# Designing a minibinder against SecB

The target is the bacterial preprotein translocase subunit SecB.

Target sequence: MVFFEKEKLEINPQNCSNEYKPTDNSVVFEIDFGKAIVNSISYKAIKFALSVNKNKKNSPLRAELKGIALFSFKDTNEDFSEEEKIERMFIFNGTSIVFSFLRGYIFAKMGDLNPNCKILPTVNLLDVIKKAIEDKTKKER

Starting binder sequence: NVKVLVPDPDLGADELIVILAFDGDRLTITIKRDGDNYVVTVTYTPGPDADPDDDDEFVVDVPLLDKDGNLVRFRFTVRR

The predicted pose of the binder on its target:
């Protein structure tokens, strides 16, 4: 389950030019791993925040998308330890699903703009995950 | 509603359910192993304020890791 707690999306086509490059977009993607109980069902959860061009008022796109994604896994195959399987399926694949969904959502909302304005710069998901784990350790103190 | 067959790679799970909700609408994505393939099912549930003429469509292109650590790409279209 993925839903937005807050959504801010500003599209300014007049600021999109043929000279605009994907690297001119500034992206910050942050996550926090957790659990949620909904209707007595336990889910693994990713709380996410994506900011695009937050401090760039004259950009073709400004976005702040925050929300929670809920994940449920079933596995009858026990070829490796449950801990390793859960970490790979939840940590990386869950994060990849969230970011890929947000990227597709933004791309659709920008409509017919020049593709260079619609493409976000590359995000290193491993760095996002590492930061999330480090931040969680600090907060638990 | 969309069904997509994804050739085997083994993701290490038999079923993954992702429920997406935006603007009161709900989208459920189920990725389930069926023999040598994964079947992707997308179910759209409109909210009380949904505009029936709103034809928003977007593509989700997801790099995933299989059980062996190889990248596998899932690509499917979401239609409201």
């Amino acid at each position: 389950m993925v839903f937005f707690e807050k959504e801010k999306l500003e599209i300014n086509p007049q600021n999109c030019s043929n000279e605009y490059k994907p690297t001119d977009n500034s992206v910050v993607f942050e996550i926090d791993f957790g659990k949620a109980i909904v209707n007595s069902i336990s889910y693994k959860a990713i709380k996410f925040a994506l900011s695009v061009n937050k401090n760039k008022k004259n950009s073709p796109l400004r976005a702040e998308l925050k929300g929670i994604a809920l994940f449920s896994f079933k596995d009858t195959n026990e070829d490796f330890s449950e801990e390793e399987k859960i970490e790979r399926m939840f940590i990386f694949n869950g994060t990849s699903i969230v970011f890929s969904f947000l990227r597709g959502y933004i791309f659709a909302k920008m409509g017919d703009l020049n593709p260079n304005c619609k493409i976000l710069p590359t995000v290193n998901l491993l760095d996002v995950i590492k930061k999330a784990i480090e931040d969680k350790t600090k907060k638990e103190r | 509603n969309v069904k997509v067959l994804v050739p085997d790679p083994d993701l290490g799970a038999d079923e993954l359910i992702v429920i997406l909700a935006f603007d009161g609408d709900r989208l459920t994505i189920t990725i389930k192993r069926d023999g040598d393939n994964y079947v992707v099912t997308v179910t759209y549930t409109p909210g009380p304020d949904a505009d029936p003429d709103d034809d928003d469509e977007f593509v989700v292109d997801v790099p995933l890791l299989d059980k062996d650590g190889n990248l596998v790409r899932f690509r499917f279209t979401v239609r409201r």

Nothing here was tested at the bench: all structures and effects on binding are a model's predictions.

## Trial 1

Replacing G12K, E15D, K67M and D68E in the binder gives a poorer predicted binder than the starting design, our first reference. E15D shortens an acidic side chain on the second strand, and the others alter loops. Neither sequence is placed reliably on SecB, so contacts cannot explain the difference.

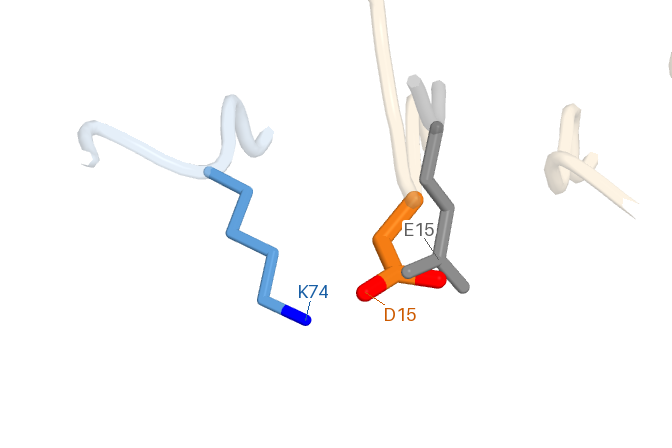
E15D near SecB's K74, with the old side chain in gray, the new one in orange and target residues in blue. Only one of the repeated predictions is pictured each time, with dashes for its possible hydrogen bonds; a bond that most other predictions lack is treated as absent in the text.

## Trial 2

D68Q leaves predicted binding about the same. This loop position loses its negative charge but stays polar. The binder's placement is still uncertain, and the reference stands.

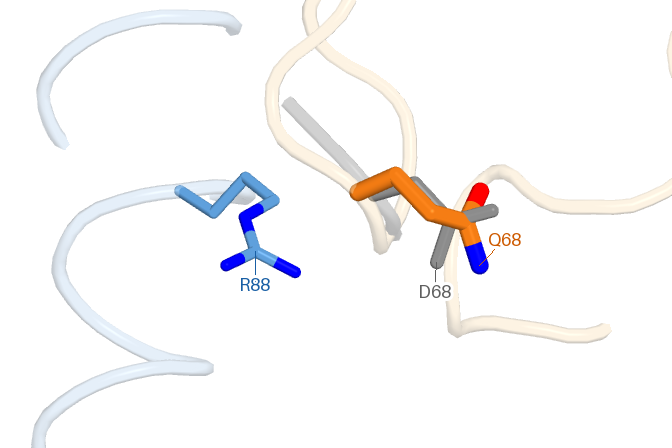
D68Q with SecB's R88.

## Trial 3

D14E, V60N, L65V and L71P together are predicted to weaken binding. All four lie in strands, which generally accommodate asparagine and proline poorly. That might strain the fold, but there is no dependable complex to check it against.

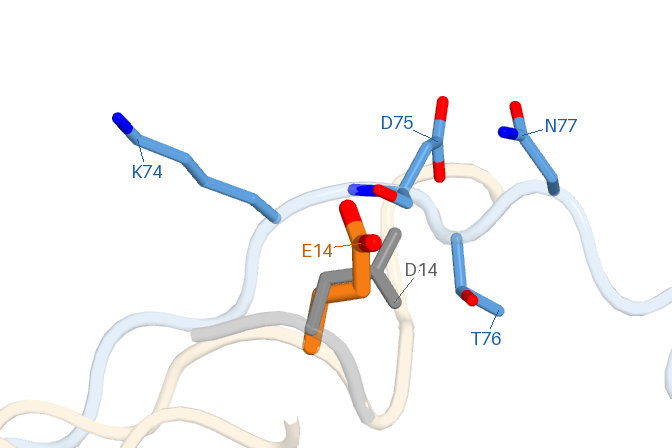
D14E with SecB's K74, D75, T76 and N77.

## Trial 4

With E57W, D61E and D66W, the design is a poorer predicted binder. Two acidic strand residues become bulky aromatics, and a loop aspartate grows longer. The added hydrophobic surface brings no well-defined binding mode, and the set is dropped.

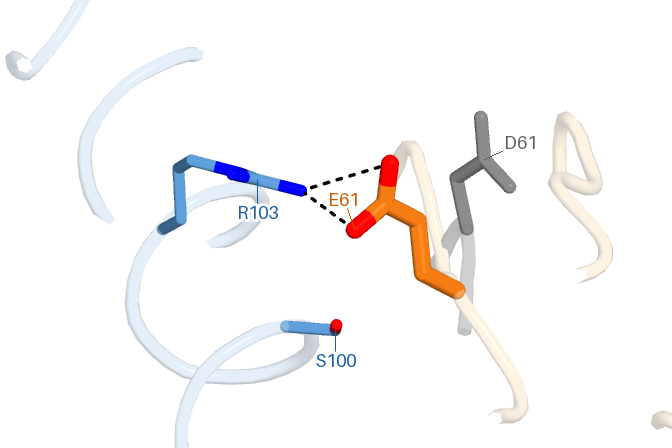
D61E with SecB's S100 and R103.

## Trial 5

The set G12A, A21E, V62L and L64V is predicted to weaken binding. It stiffens a loop, charges the second strand and resizes two hydrophobic residues. With the interface unresolved before and after, the cause is unclear.

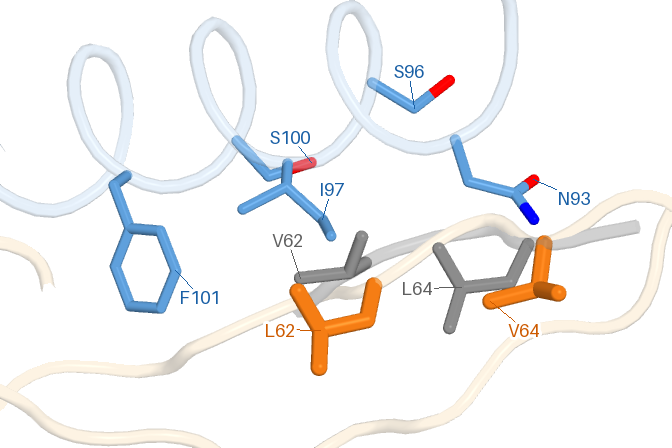
V62L and L64V with SecB's N93, S96, I97, S100 and F101.

## Trial 6

Combining E15P, I19M, K67Q and L71F makes a poorer predicted binder. Proline at 15 removes a backbone hydrogen-bond donor from the second strand, a possible liability, though no trustworthy contacts exist to support that reading.

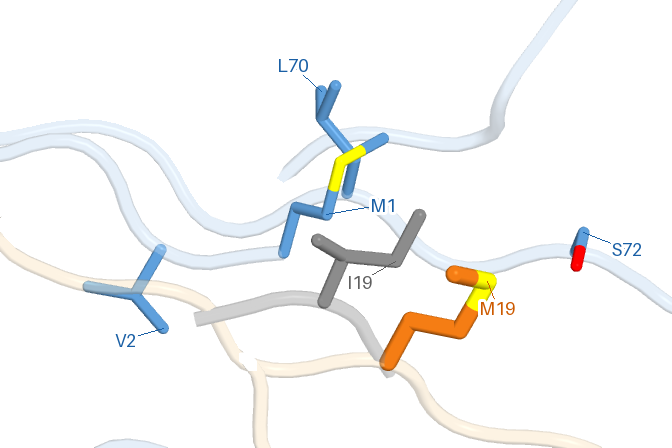
I19M with SecB's M1, V2, L70 and S72.

## Trial 7

D68G makes little difference to predicted binding. As with glutamine, losing this loop's aspartate seems to matter little, at least while the binder has no settled position. The starting design remains the reference.

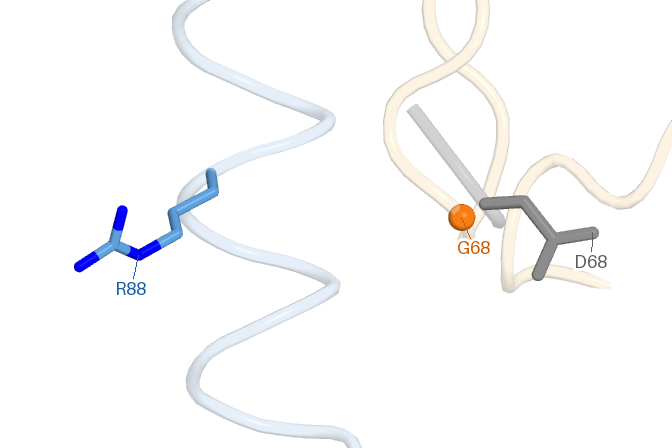
D68G with SecB's R88.

## Trial 8

A13V is predicted to strengthen binding, and becomes the reference. The binder now takes up a credible position, with the valine, in the loop just before the second strand, resting against M89 on a SecB helix. Valine's extra methyl groups plausibly give that flexible, nonpolar methionine more to grip than alanine offers.

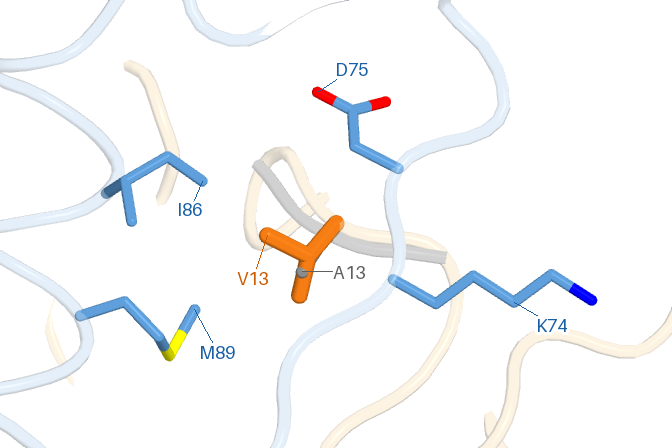
A13V with SecB's K74, D75, I86 and M89.

## Trial 9

V62P yields a poorer predicted binder. In the reference, this loop valine lies against SecB's helical S96, I97 and S100; with proline, the placement becomes uncertain again. Proline restricts the backbone, which may not suit the loop in this particular sequence. The valine stays.

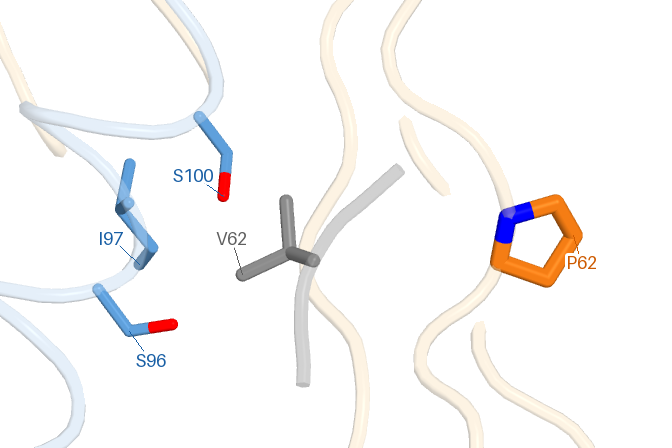
V62P, laid onto the earlier design's pose, with SecB's S96, I97 and S100.

## Trial 10

L16F is predicted to weaken binding and is set aside. The leucine, on the second strand, touches SecB's F73. Another aromatic ring would seem a natural partner there, yet the variant has no reliable pose, and the contacts do not reveal why.

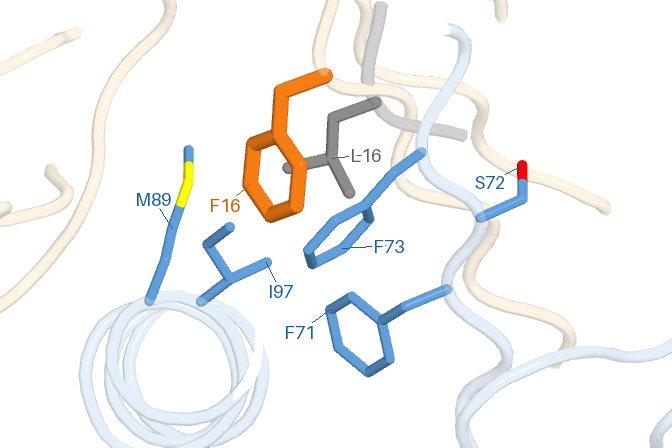
L16F with SecB's F71, S72, F73, M89 and I97.

## Trial 11

L11F, L16F and V62P together make a much better predicted binder, and all three enter the reference. The binder's F16 keeps the contact with SecB's F73 and also reaches M89 and I97, bridging the target's strand and helical surfaces. In the loops, F11 meets M89 as leucine did, and P62 takes over valine's contacts with S96, I97 and S100.

There are apparent costs. The binder's D14 no longer rests on SecB's T76, the backbone of its D61 loses hydrogen bonds to S100 and R103, and its R80 comes near the like-charged K109.

L16F and V62P each weakened predicted binding alone, so their effects depend on context. Perhaps F11 helps seat the binder so that they fit, but L11F is never tried by itself and the gain belongs to the combination.

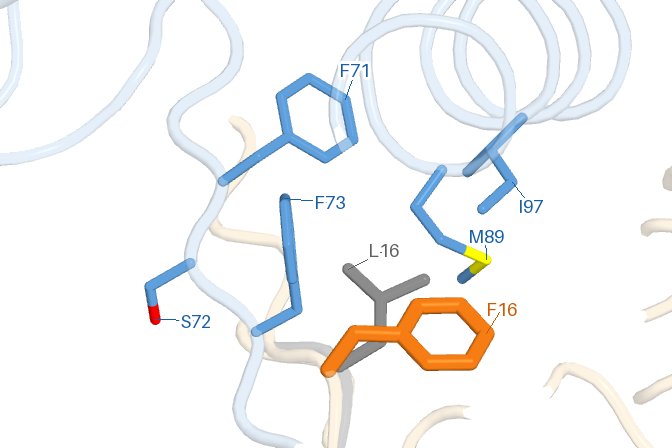
L16F with SecB's F71, S72, F73, M89 and I97.

## Trial 12

G12K with K67W is predicted to weaken binding sharply. Both original loop residues only graze SecB, G12 at D75 and F80, and K67 at F80 and R88. The variant loses its defined placement. Larger side chains may crowd this end of the interface, or the loop may need glycine's flexibility.

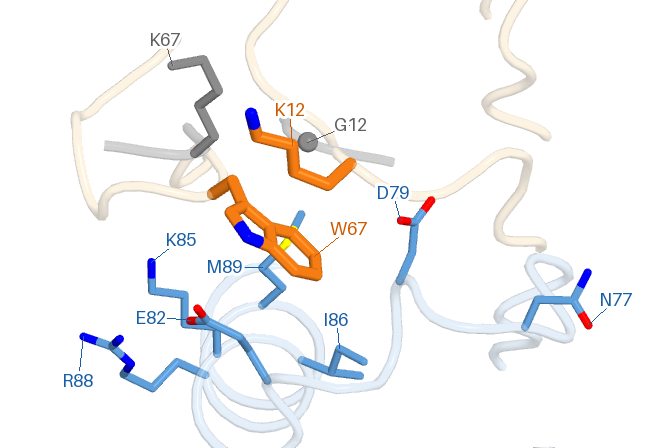
K67W and G12K with nearby SecB residues, including N77, D79, E82, K85, R88 and M89.

## Trial 13

The pair A21L and P63R gives a better predicted binder and is carried forward. On the second strand, L21 preserves alanine's backbone pairing with SecB's I68 and its contact with F3, while extending to L70. On the sixth strand, R63 retains proline's backbone hydrogen bond to S96. Elsewhere, the binder's R73 is no longer close to the target's R103.

Fuller hydrophobic coverage and less charge repulsion could both help, but neither replacement is tested separately.

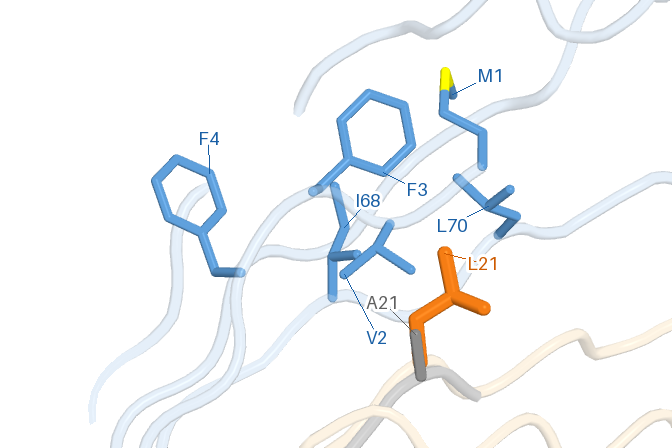
A21L with SecB's M1, V2, F3, F4, I68 and L70.

## Trial 14

With D14E, E15H, D54N and L64D, the design is a far poorer predicted binder, and no convincing complex forms. In the reference, the binder's D14 and E15 pair with the backbone of SecB's K74, and D14 also hydrogen-bonds to T76. The binder's D54 makes a salt bridge with K109, and its L64 sits against N93 and I97.

Placing a charge beside the nonpolar I97 is a likely penalty, and a longer glutamate may miss T76, but these effects cannot be untangled.

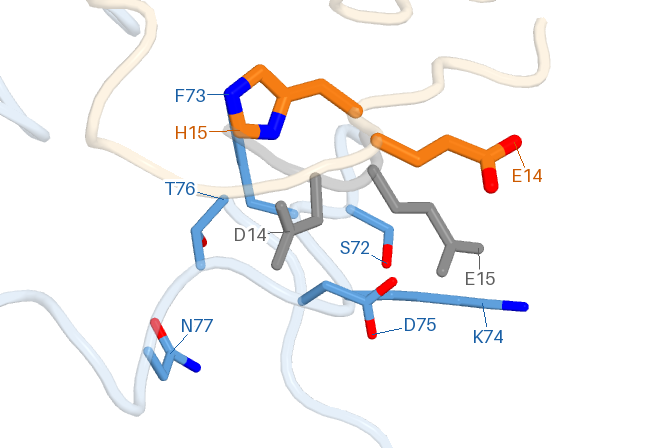
D14E and E15H with SecB's S72, F73, K74, D75, T76 and N77.

## Trial 15

F11L, L21V, D66S and K67W are predicted to weaken binding greatly, leaving the pose in doubt. In the reference, F11 covers SecB's M89 and bonds through its backbone to R88, while L21 contacts F3 and L70. D66 just brushes R88, and K67 leans on F80.

Shrinking residues 11 and 21 probably gives up hydrophobic contact. K67W also featured in trial 12, which makes it a suspect without isolating it.

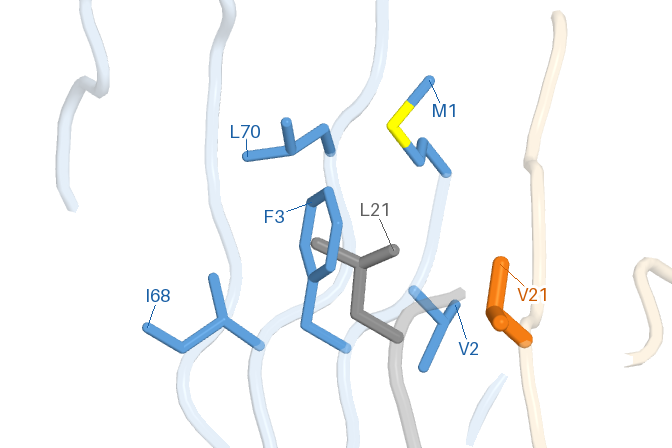
L21V with SecB's M1, V2, F3, I68 and L70.

## Trial 16

L20R, F22Y and D61Y produce a much poorer predicted binder that cannot be placed with confidence. On the reference's second strand, L20 nestles against SecB's A69 and F101, and F22 against Y105. The loop residue D61 only skims S100 and R103. Burying arginine in leucine's nonpolar site is a plausible cause, although either tyrosine could contribute.

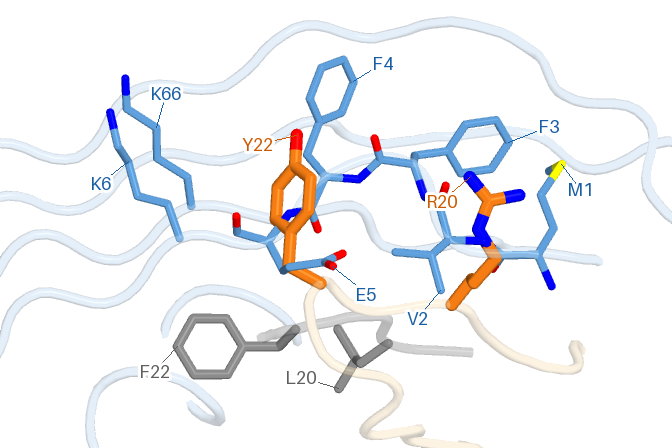
F22Y and L20R, laid onto the earlier design's pose, with SecB's residues M1 to K6 and K66.

## Trial 17

L20Y alone is predicted to weaken binding. The tyrosine keeps leucine's contacts with SecB's A69 and F101, adds F48 and V98, and hydrogen-bonds to the backbone of I97. However, the binder's F22 loses contact with Y105, its D23 with E7, and its F11 loses the backbone bond to R88.

The larger ring may gain local contacts by nudging the rest of the binder out of place. Leucine is retained.

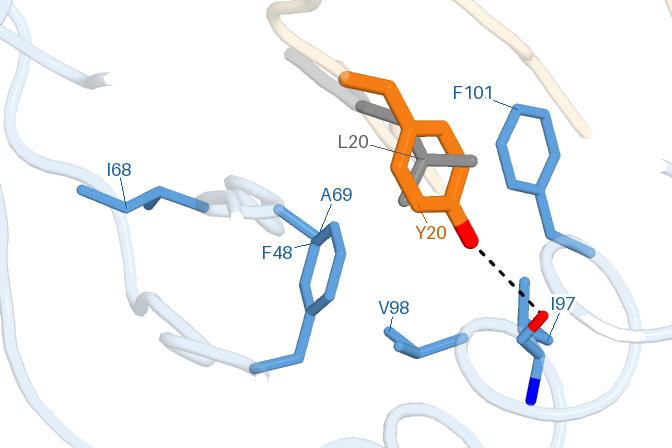
L20Y with SecB's F48, I68, A69, I97, V98 and F101.

## Trial 18

V6L, P7K, D36N and D56L together make a better predicted binder, which becomes the reference. Positions 6, 7 and 36 have no consistent contact with SecB before or after. At loop position 56, a salt bridge to SecB's K109 gives way to leucine lying against Y105 and K109. An aromatic ring and the hydrocarbon stem of a lysine can both suit a nonpolar partner.

The binder's V13, F16 and L20 also gain contacts with K85, F71 and F48, respectively, while its F58, P62 and L71 lose those with A108, S96 and F92. D56L is the most direct explanation, but the other replacements may act through the fold.

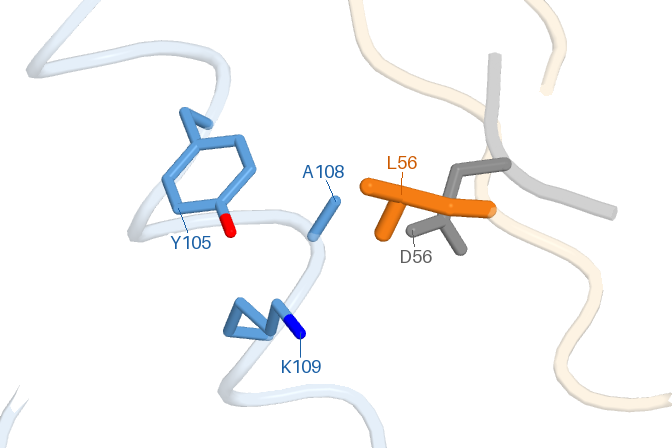
D56L with SecB's Y105, A108 and K109.

## Trial 19

The combination F16H, L21F, F58E and D66V is predicted to weaken binding severely and is discarded. In the reference, F16 sits among SecB's F71, F73, M89 and I97, and F58 lies across F101, G104 and Y105. L21 touches F4, I68 and L70, and the backbone of D66 bonds to R88.

The variant has no dependable pose. Polar residues in place of both phenylalanines likely undermine the hydrophobic interface, and a ring at 21 may be too bulky, though none is tested alone.

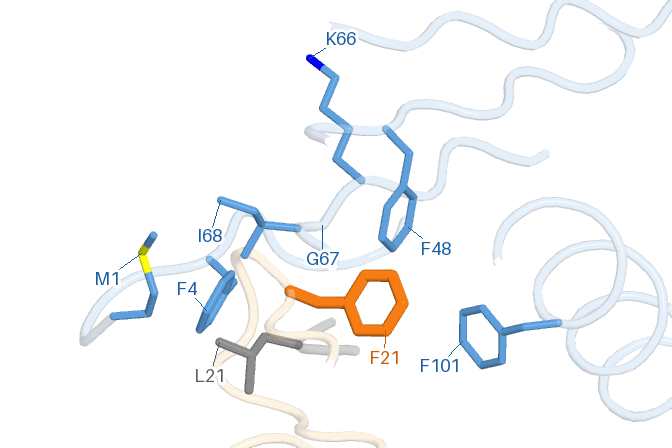
L21F, laid onto the earlier design's pose, with SecB's M1, F4, F48, K66, G67, I68 and F101.

## The final design

The best design comes from trial 18. It is a far better predicted binder than the start and has a confidently modelled interface. It carries V6L, P7K, L11F, A13V, L16F, A21L, D36N, D56L, V62P and P63R.

Final sequence: NVKVLLKDPDFGVDEFIVILLFDGDRLTITIKRDGNNYVVTVTYTPGPDADPDDDLEFVVDPRLLDKDGNLVRFRFTVRR

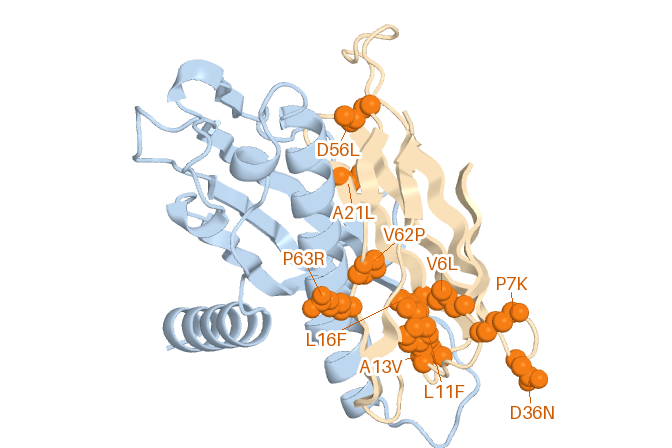
The final complex, with SecB in pale blue, the binder in pale orange and the side chains that differ from the start as orange spheres.

## What SecB wants from a binder

The predictions favor a strand that pairs with SecB's own. Binder residues 14, 15, 17, 19 and 21 make backbone hydrogen bonds along the target's K74, S72, L70 and I68, with the binder's short, polar D14 also bonding to T76.

Around that strand, they favor hydrophobic side chains of the right size. The binder's F11, V13 and F16 gather around SecB's M89, with F16 and V18 covering F71 and I97. Leucine suits position 20, against F48, A69 and F101, and position 21, against L70. The binder's F22, L56 and F58 cover the helical patch spanning F101 to K109.

A second stretch follows SecB's helices, with nonpolar V60, P62, L64 and L65, a salt bridge from D61 to the target's R103, and backbone bonds to S96, N93 and R88.

The predictions disfavor tyrosine at binder position 20. More tentatively, since these changes came in groups, they argue against charges at 20, 58 and 64, histidine at 16 and tryptophan at 67. They also favor judging replacements in context: F16 and P62 help form the best predicted interface only in combination with F11.